Interviewer: The target is Immunity protein 26 from Bacillota, or possibly one domain of it: MVRLKIGDVFEIVTSNGIGLFQYVHKDETIGELIRILPSLFEEGYVINDELVEKKELYLIHFPLGTALNQKLVTKKGNYPIPQDFKLPIKFRSEHMVNGELICWHIIDYDTWYRENVERLSEEQKQLSPWGIWNDTLLKQRLAEGWTLDRWI

The starting design is a 66-residue minibinder: MTLEELRAVRDFLPPRFQEVVDNLEAKFSEPSADYRSLVAYLAERIERRLGRPLEDVLDEARRAAQ

This is the structural model for those sequences.
Amino acid sequence: MVRLKIGDVFEIVTSNGIGLFQYVHKDETIGELIRILPSLFEEGYVINDELVEKKELYLIHFPLGTALNQKLVTKKGNYPIPQDFKLPIKFRSEHMVNGELICWHIIDYDTWYRENVERLSEEQKQLSPWGIWNDTLLKQRLAEGWTLDRWI
Amino acid sequence: MTLEELRAVRDFLPPRFQEVVDNLEAKFSEPSADYRSLVAYLAERIERRLGRPLEDVLDEARRAAQ
Repeated sequence: MVRLKIGDVFEIVTSNGIGLFQYVHKDETIGELIRILPSLFEEGYVINDELVEKKELYLIHFPLGTALNQKLVTKKGNYPIPQDFKLPIKFRSEHMVNGELICWHIIDYDTWYRENVERLSEEQKQLSPWGIWNDTLLKQRLAEGWTLDRWI
Repeated sequence: MTLEELRAVRDFLPPRFQEVVDNLEAKFSEPSADYRSLVAYLAERIERRLGRPLEDVLDEARRAAQ
């Protein structure tokens, strides 16, 4: 059994380059939380502290242990979590009915209280997605340059 | 266990696991393979929390639907 340590950095290969992410928190119920690092890299890139210190694009819960055991991601080392990193207090998700966006859900990470909002405030547009993404979805969104500011 | 089976036990799970099941997002290159792996990951976590096999919960859910 492979043990995960906070600060572990992983690479995942996508159709548009190599993505990096860092394991930053584990929730007892929804699992491992990762911070997605900016940029996609070419084979032969050199990982260093400067790459890992960059502000994350967003965070997402991900089945990290399973993905590592199945060799879907590769551990690249353990690095300090940036000093200015703050664990999110809230996340957001879409409430979709029959393919139509009805409203947004704002989820409190500590209480899991769900608030419904019709329009996101500017602050709420910066909230990371709620839920779990599998490896294939993460690869697709990395490759296509998925971003929080386009998810409105 | 399949995603359909996981969803069938959803209402029998603790509330926070219900929320997790409702918020799974996946893209599949080969649906059964990728999908089964995510479901197995969650099922193992749920069974550990419940202290009982999810197959037993599924049997209860199926009997309740009769």

What is the site like?

Designer: The target offers hydrophobic surface at Pro63, Trp112, Trp130 and Ile132, alongside polar Thr29, Glu32, Arg114 and Asn134. All structures and binding outcomes here are computed predictions, not measurements. Each mutant is built on and compared with the template, the best design so far.

Interviewer: Does swapping the binder's valine 20 to methionine make it stronger or weaker?

Designer: Far weaker, in the prediction. Val20, in helix 2, nestles against the target's Thr29, Ile30 and Trp112. Methionine gives no reliable pose, perhaps because it is too long for that space.

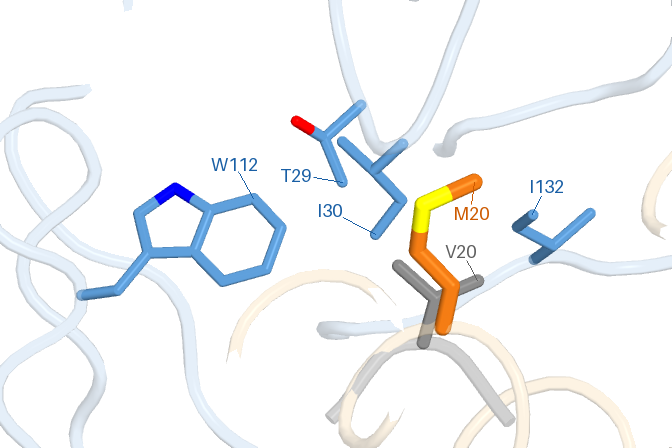
Valine 20 to methionine (old side chain gray, new orange), with target Thr29, Ile30, Trp112 and Ile132 in blue. Here and below, any dashes link polar atoms that lie close in one sampled model; the text goes by what most predictions agree on, which may be fewer bonds.

Interviewer: How would asparagine 23 to alanine change the interaction?

Designer: It is predicted to weaken it greatly. Asn23, in helix 2, touches target Trp130 and shares a backbone hydrogen bond with target Ile132. Alanine could keep that bond, so its uncertain placement suggests the side chain matters.

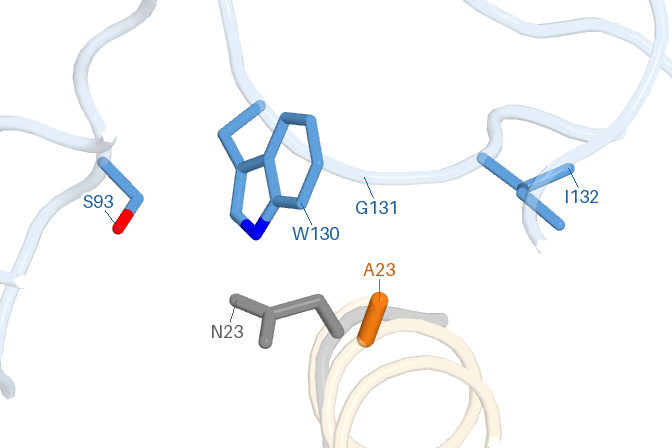
Asparagine 23 to alanine, with target Trp130 and Ile132.

Interviewer: Does glutamate 25 to tyrosine leave the target bound more firmly?

Designer: Yes, more firmly as modelled, and this becomes the template. Glu25, in helix 2, contacts target Ile132, Trp133 and Asn134 and forms a salt bridge with Arg141. Tyrosine makes no lasting contact, and binder Lys27 loses its packing against target Leu137. However, binder Ser37 gains a hydrogen bond to target Asn134, and binder Tyr41 meets target Ile132, so the benefit may be indirect.

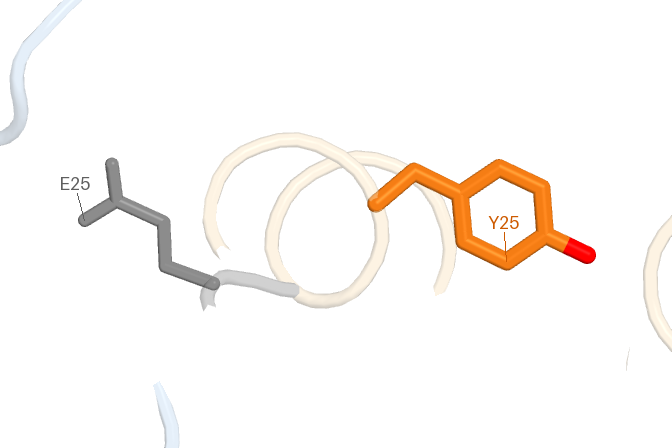
Glutamate 25 to tyrosine, with no target residue near enough to show.

Interviewer: Claim: arginine 16 to lysine, asparagine 23 to leucine and arginine 45 to isoleucine together make a better binder. Agree?

Designer: Disagree; predicted binding is far worse, with no dependable pose. In the template, helix 2's Arg16 and Asn23 hydrogen-bond to the target backbone at Asp110 and Trp130 respectively, and helix 3's Arg45 does so at Asp27 through Thr29. Leucine and isoleucine side chains cannot form such bonds, though no single swap can be blamed.

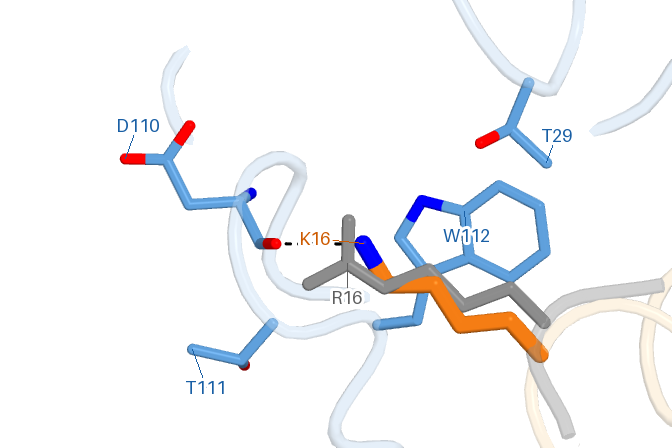
Arginine 16 to lysine, with target Thr29, Asp110 and Trp112.

Interviewer: Is asparagine 23 to alanine an improvement with Tyr25 in the binder?

Designer: No, it's a large predicted step backward. Here Asn23 rests against target Trp130 and bonds to its backbone. Removing the amide again leaves the pose unresolved.

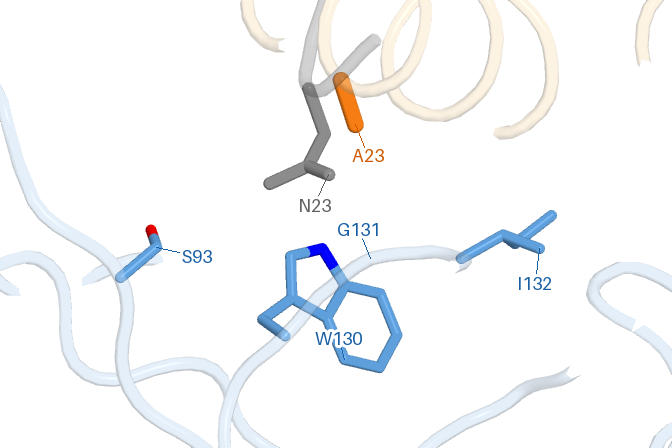
Asparagine 23 to alanine, with target Ser93, Trp130, Gly131 and Ile132.

Interviewer: Which describes the aspartate 34 to glutamate mutant, stronger or weaker?

Designer: Weaker, as computed. This binder loop residue keeps its backbone bond to target Asn134 and now reaches Thr136, but binder Asn23 loses its packing against target Trp130. That loss may outweigh the gain.

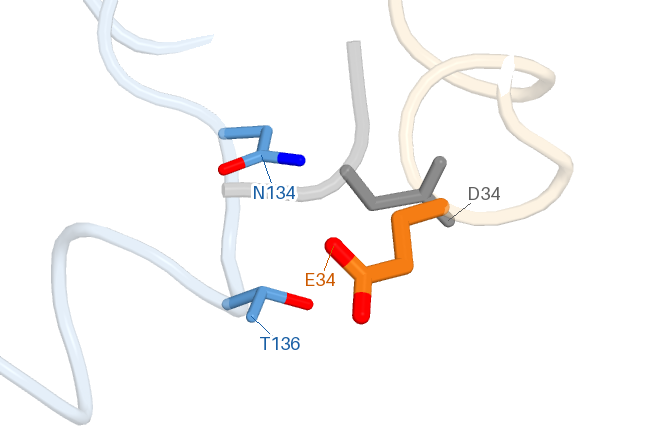
Aspartate 34 to glutamate, with target Asn134 and Thr136.

Interviewer: What would arginine 16 to glutamine do?

Designer: It would sharply weaken predicted binding. Arg16 lies against target Thr29 and Trp112 while bonding to Asp110's backbone. Shorter, neutral glutamine probably cannot do both, and no convincing pose emerges.

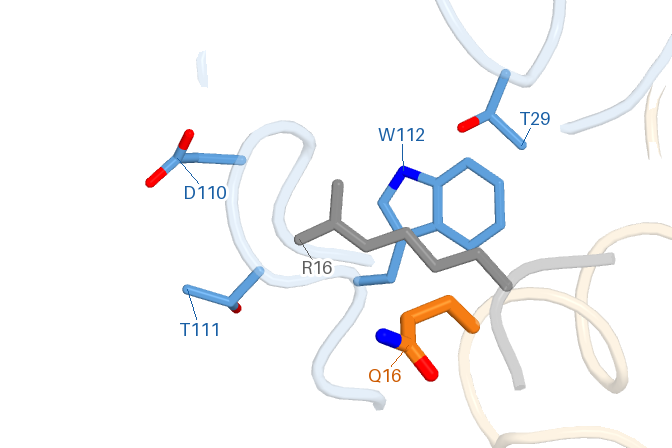
Arginine 16 to glutamine, with target Thr29, Asp110 and Trp112.

Interviewer: Is the target held more firmly with glutamate 19 to arginine?

Designer: No, far less firmly in the model. Helix 2's Glu19 touches target Trp112, hydrogen-bonds to Trp130 and pairs with Arg114. Arginine still touches Trp112 but bonds to target Thr111's backbone instead. The binder shifts, and its Asp34 and Leu38 lose contacts with target Asn134. Repulsion from Arg114 is a plausible cause.

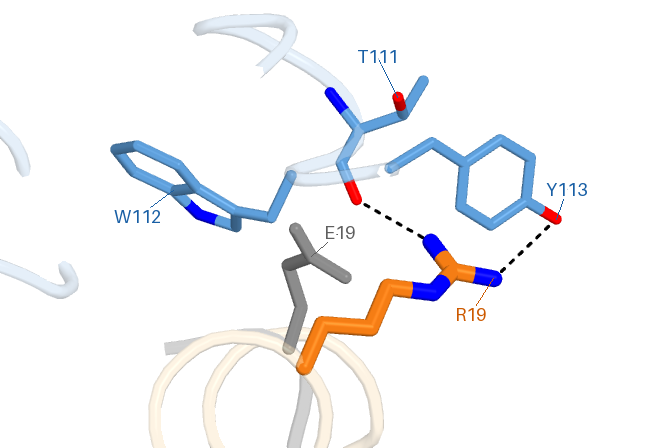
Glutamate 19 to arginine, with target Thr111, Trp112 and Tyr113.

Interviewer: Suppose I claim that asparagine 23 to alanine, lysine 27 to glutamine and tyrosine 41 to arginine improve binding.

Designer: I disagree; the mutant is predicted to bind far worse and cannot be placed reliably. Lys27, in helix 2, only grazes the target, whereas helix 3's Tyr41 bonds to target Glu32 and covers Pro63 and Ile132. Losing that ring may hurt, but the alanine swap is already damaging alone.

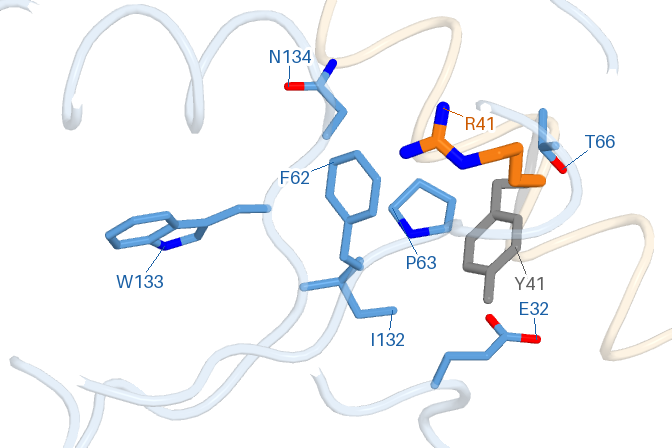
Tyrosine 41 to arginine, with target Glu32, Pro63 and Ile132.

Interviewer: Are arginine 16 to glutamate, lysine 27 to glutamine and aspartate 34 to phenylalanine an improvement?

Designer: No, a big step backward in predicted binding. Phe34 spreads over a target patch including Pro63, Thr66 and Leu72, and Gln27 bonds to the target backbone at Ile132 and Asn134. But the pose moves: binder position 16 loses target Thr29 and Asp110, and binder Glu19 loses its Trp112 packing and Trp130 bond. New contacts apparently need not compensate for old ones.

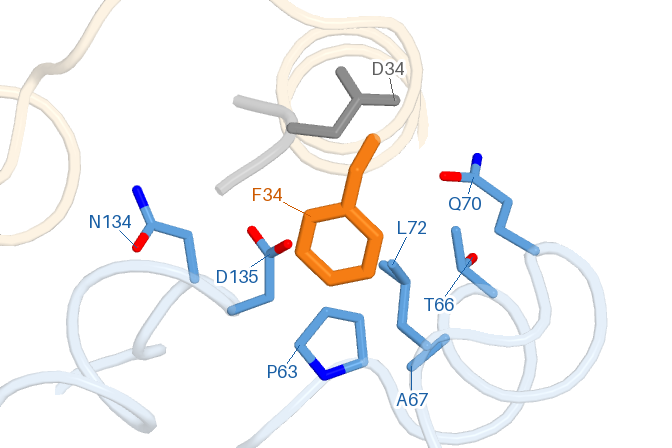
Aspartate 34 to phenylalanine, with target Pro63, Thr66, Leu72 and Asn134.

Interviewer: Stronger or weaker with glutamate 30 to glutamine, serine 37 to aspartate and arginine 45 to lysine?

Designer: Stronger, by prediction, so all three join Tyr25 in the template. Gln30, in the binder's loop, removes a negative charge near target Glu94, possibly easing repulsion. Helix 3's Asp37 keeps the bond to target Asn134 and adds packing there, despite nearby Asp135. Lys45 gives up arginine's bonds to the target backbone, while binder Tyr35 and Leu38 gain contact with target Asn134 and Pro63 respectively. The credit cannot be divided among the swaps.

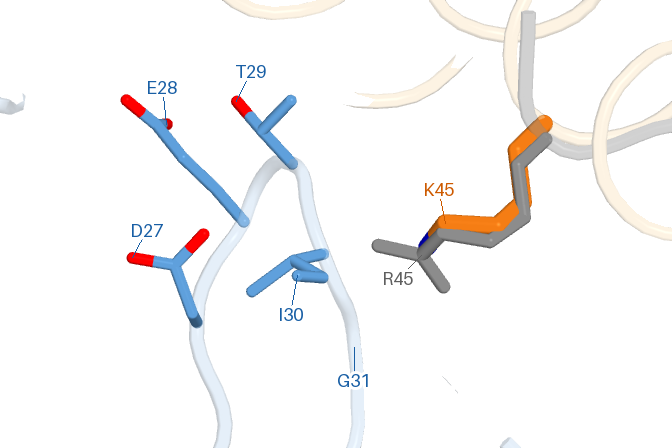
Arginine 45 to lysine, with target Asp27 through Gly31.

Interviewer: How would phenylalanine 17 to methionine, tyrosine 35 to glycine and alanine 40 to serine affect binding?

Designer: They are expected to weaken it severely, leaving no clear pose. Helix 2's Phe17 leans on target Thr29, and the loop's Tyr35 on target Asn134 and Leu137; helix 3's Ala40 has no consistent partner. Losing the rings, or loosening the loop with glycine, could explain it.

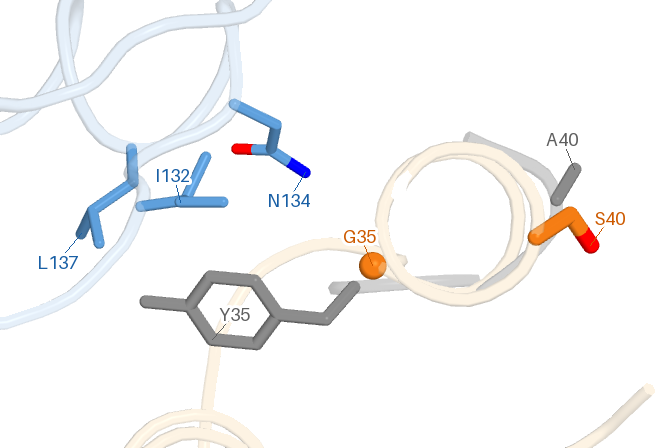
Tyrosine 35 to glycine and alanine 40 to serine, with target Ile132, Asn134 and Leu137.

Interviewer: Do phenylalanine 17 to tyrosine, tyrosine 41 to isoleucine and arginine 49 to lysine give a firmer hold?

Designer: No, the modelled hold is much looser and the pose uncertain. Isoleucine cannot reproduce Tyr41's bond to target Glu32. The other swaps both alter partners of target Thr29, which Phe17 touches and helix 3's Arg49 hydrogen-bonds. Any could contribute.

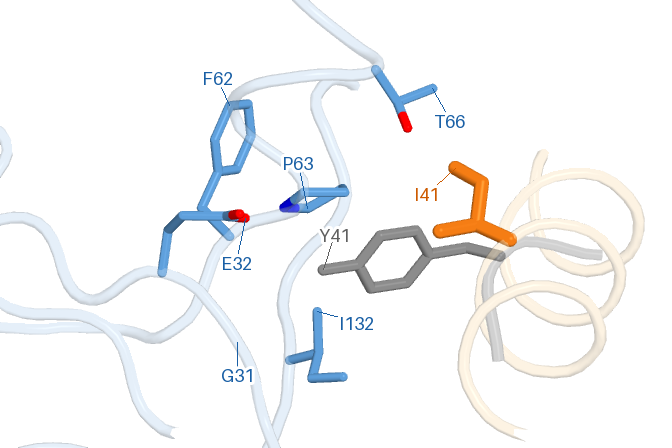
Tyrosine 41 to isoleucine, with target Glu32, Pro63 and Ile132.

Interviewer: Agree or disagree: serine 32 to proline, leucine 38 to aspartate and tyrosine 41 to phenylalanine make a better binder?

Designer: Disagree; computed binding is far worse, without a trustworthy pose. Helix 3's Leu38 sits against target Pro63, Ile132 and Asn134, where burying a charge is probably costly. Phenylalanine lacks the hydroxyl for target Glu32. Binder Ser32 has no stable contact, though proline could reshape its loop.

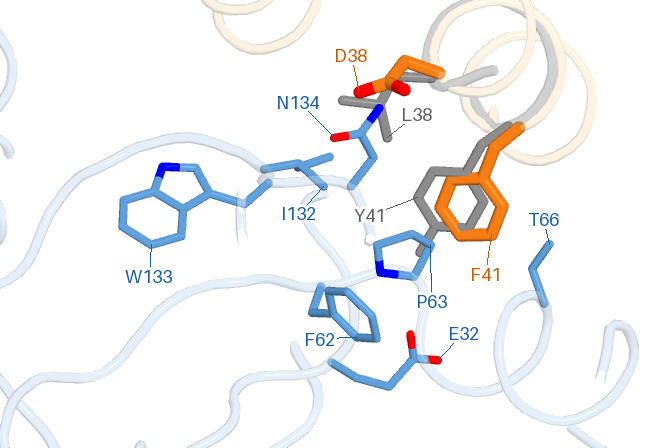
Tyrosine 41 to phenylalanine and leucine 38 to aspartate, with target Glu32, Pro63 and Ile132.

Interviewer: Do aspartate 34 to alanine, leucine 38 to methionine and arginine 49 to lysine improve on the template?

Designer: No, they are a major predicted setback, with no settled pose. In principle, alanine could keep the backbone bond to target Asn134, methionine the hydrophobic packing, and lysine the bond to target Thr29. The contacts don't readily explain this one.

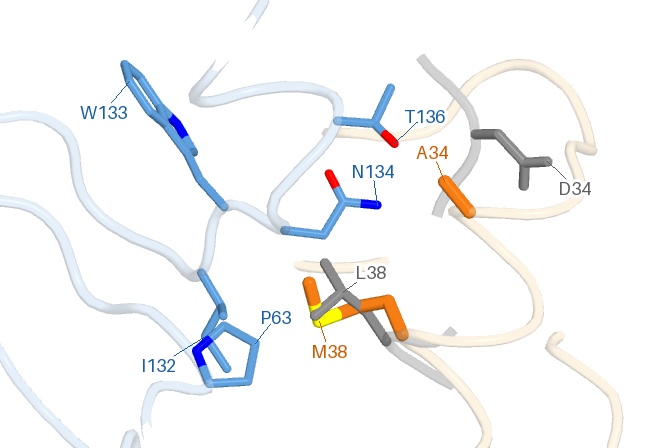
Leucine 38 to methionine and aspartate 34 to alanine, with target Pro63, Ile132 and Asn134.

Interviewer: On this template, is glutamate 19 to arginine stronger or weaker?

Designer: Far weaker in the prediction, now with no credible pose. The swap again removes the acidic partner of target Arg114, supporting the idea that charge matters here.

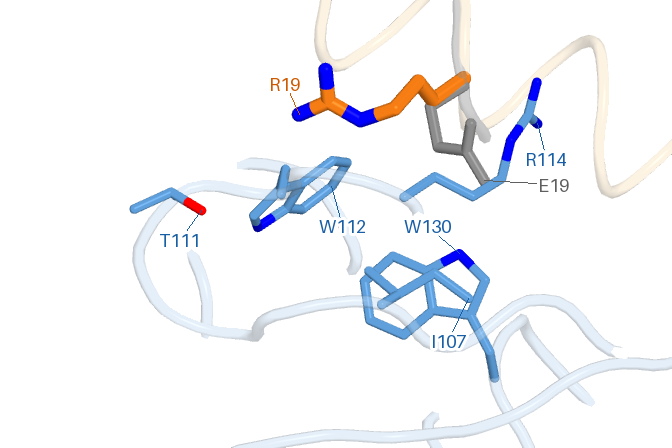
Glutamate 19 to arginine, with target Trp112, Arg114 and Trp130.

Interviewer: How would arginine 16 to glutamate, phenylalanine 17 to tyrosine and aspartate 37 to arginine change the interaction?

Designer: They would greatly weaken it, as modelled, leaving the placement doubtful. Glutamate cannot donate Arg16's hydrogen bond to target Asp110, and the larger side chains might disturb contacts with target Thr29 and Asn134. Their separate effects are unknown.

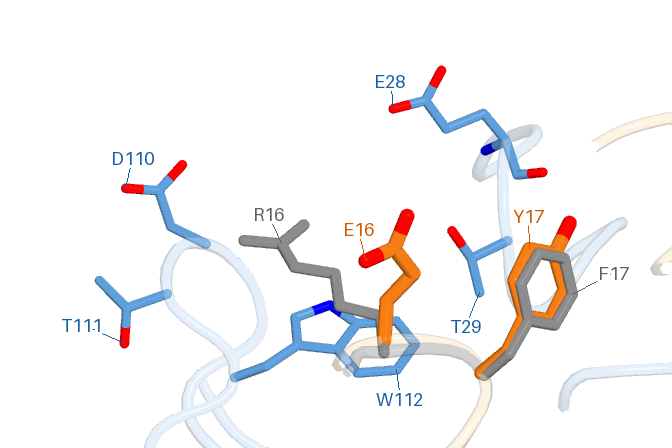
Arginine 16 to glutamate and phenylalanine 17 to tyrosine, with target Thr29, Asp110 and Trp112.

Interviewer: Which design is best overall?

Designer: The template carrying Tyr25, Gln30, Asp37 and Lys45, which has a confidently modelled interface and is predicted to bind far better than the start: MTLEELRAVRDFLPPRFQEVVDNLYAKFSQPSADYRDLVAYLAEKIERRLGRPLEDVLDEARRAAQ

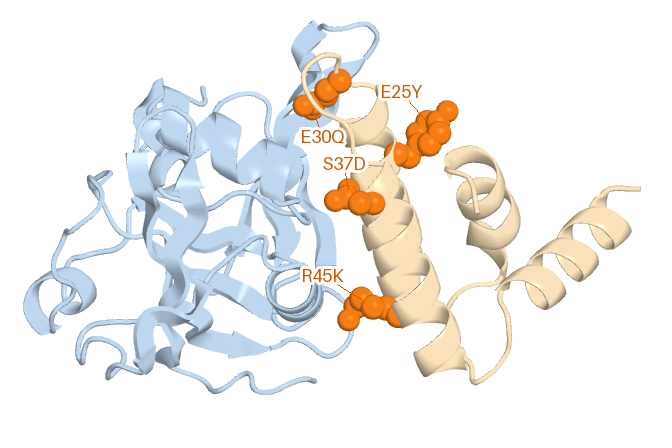
The final complex, with the target pale blue, the binder pale orange and changed side chains as orange spheres.

Interviewer: What does this target want from a binder?

Designer: On helix 2, the predictions favor arginine at 16 to reach target Asp110's backbone, glutamate at 19 for target Arg114 and Trp130, and compact valine at 20 against target Ile30 and Trp112. They also prefer asparagine to alanine at 23, although it is not among the final contacts.

The rest of the interface uses aromatic Phe17 and Tyr35, Asp34's backbone and Asp37 bonding to target Asn134, Leu38 and Tyr41 over target Pro63 and Ile132, and Arg49 bonding to target Thr29. That evidence is softer, coming mostly from combined swaps.

The predictions favor tyrosine over glutamate at binder position 25, and argue against glutamine at 16, a positive charge at 19, or longer side chains at 20 and 34.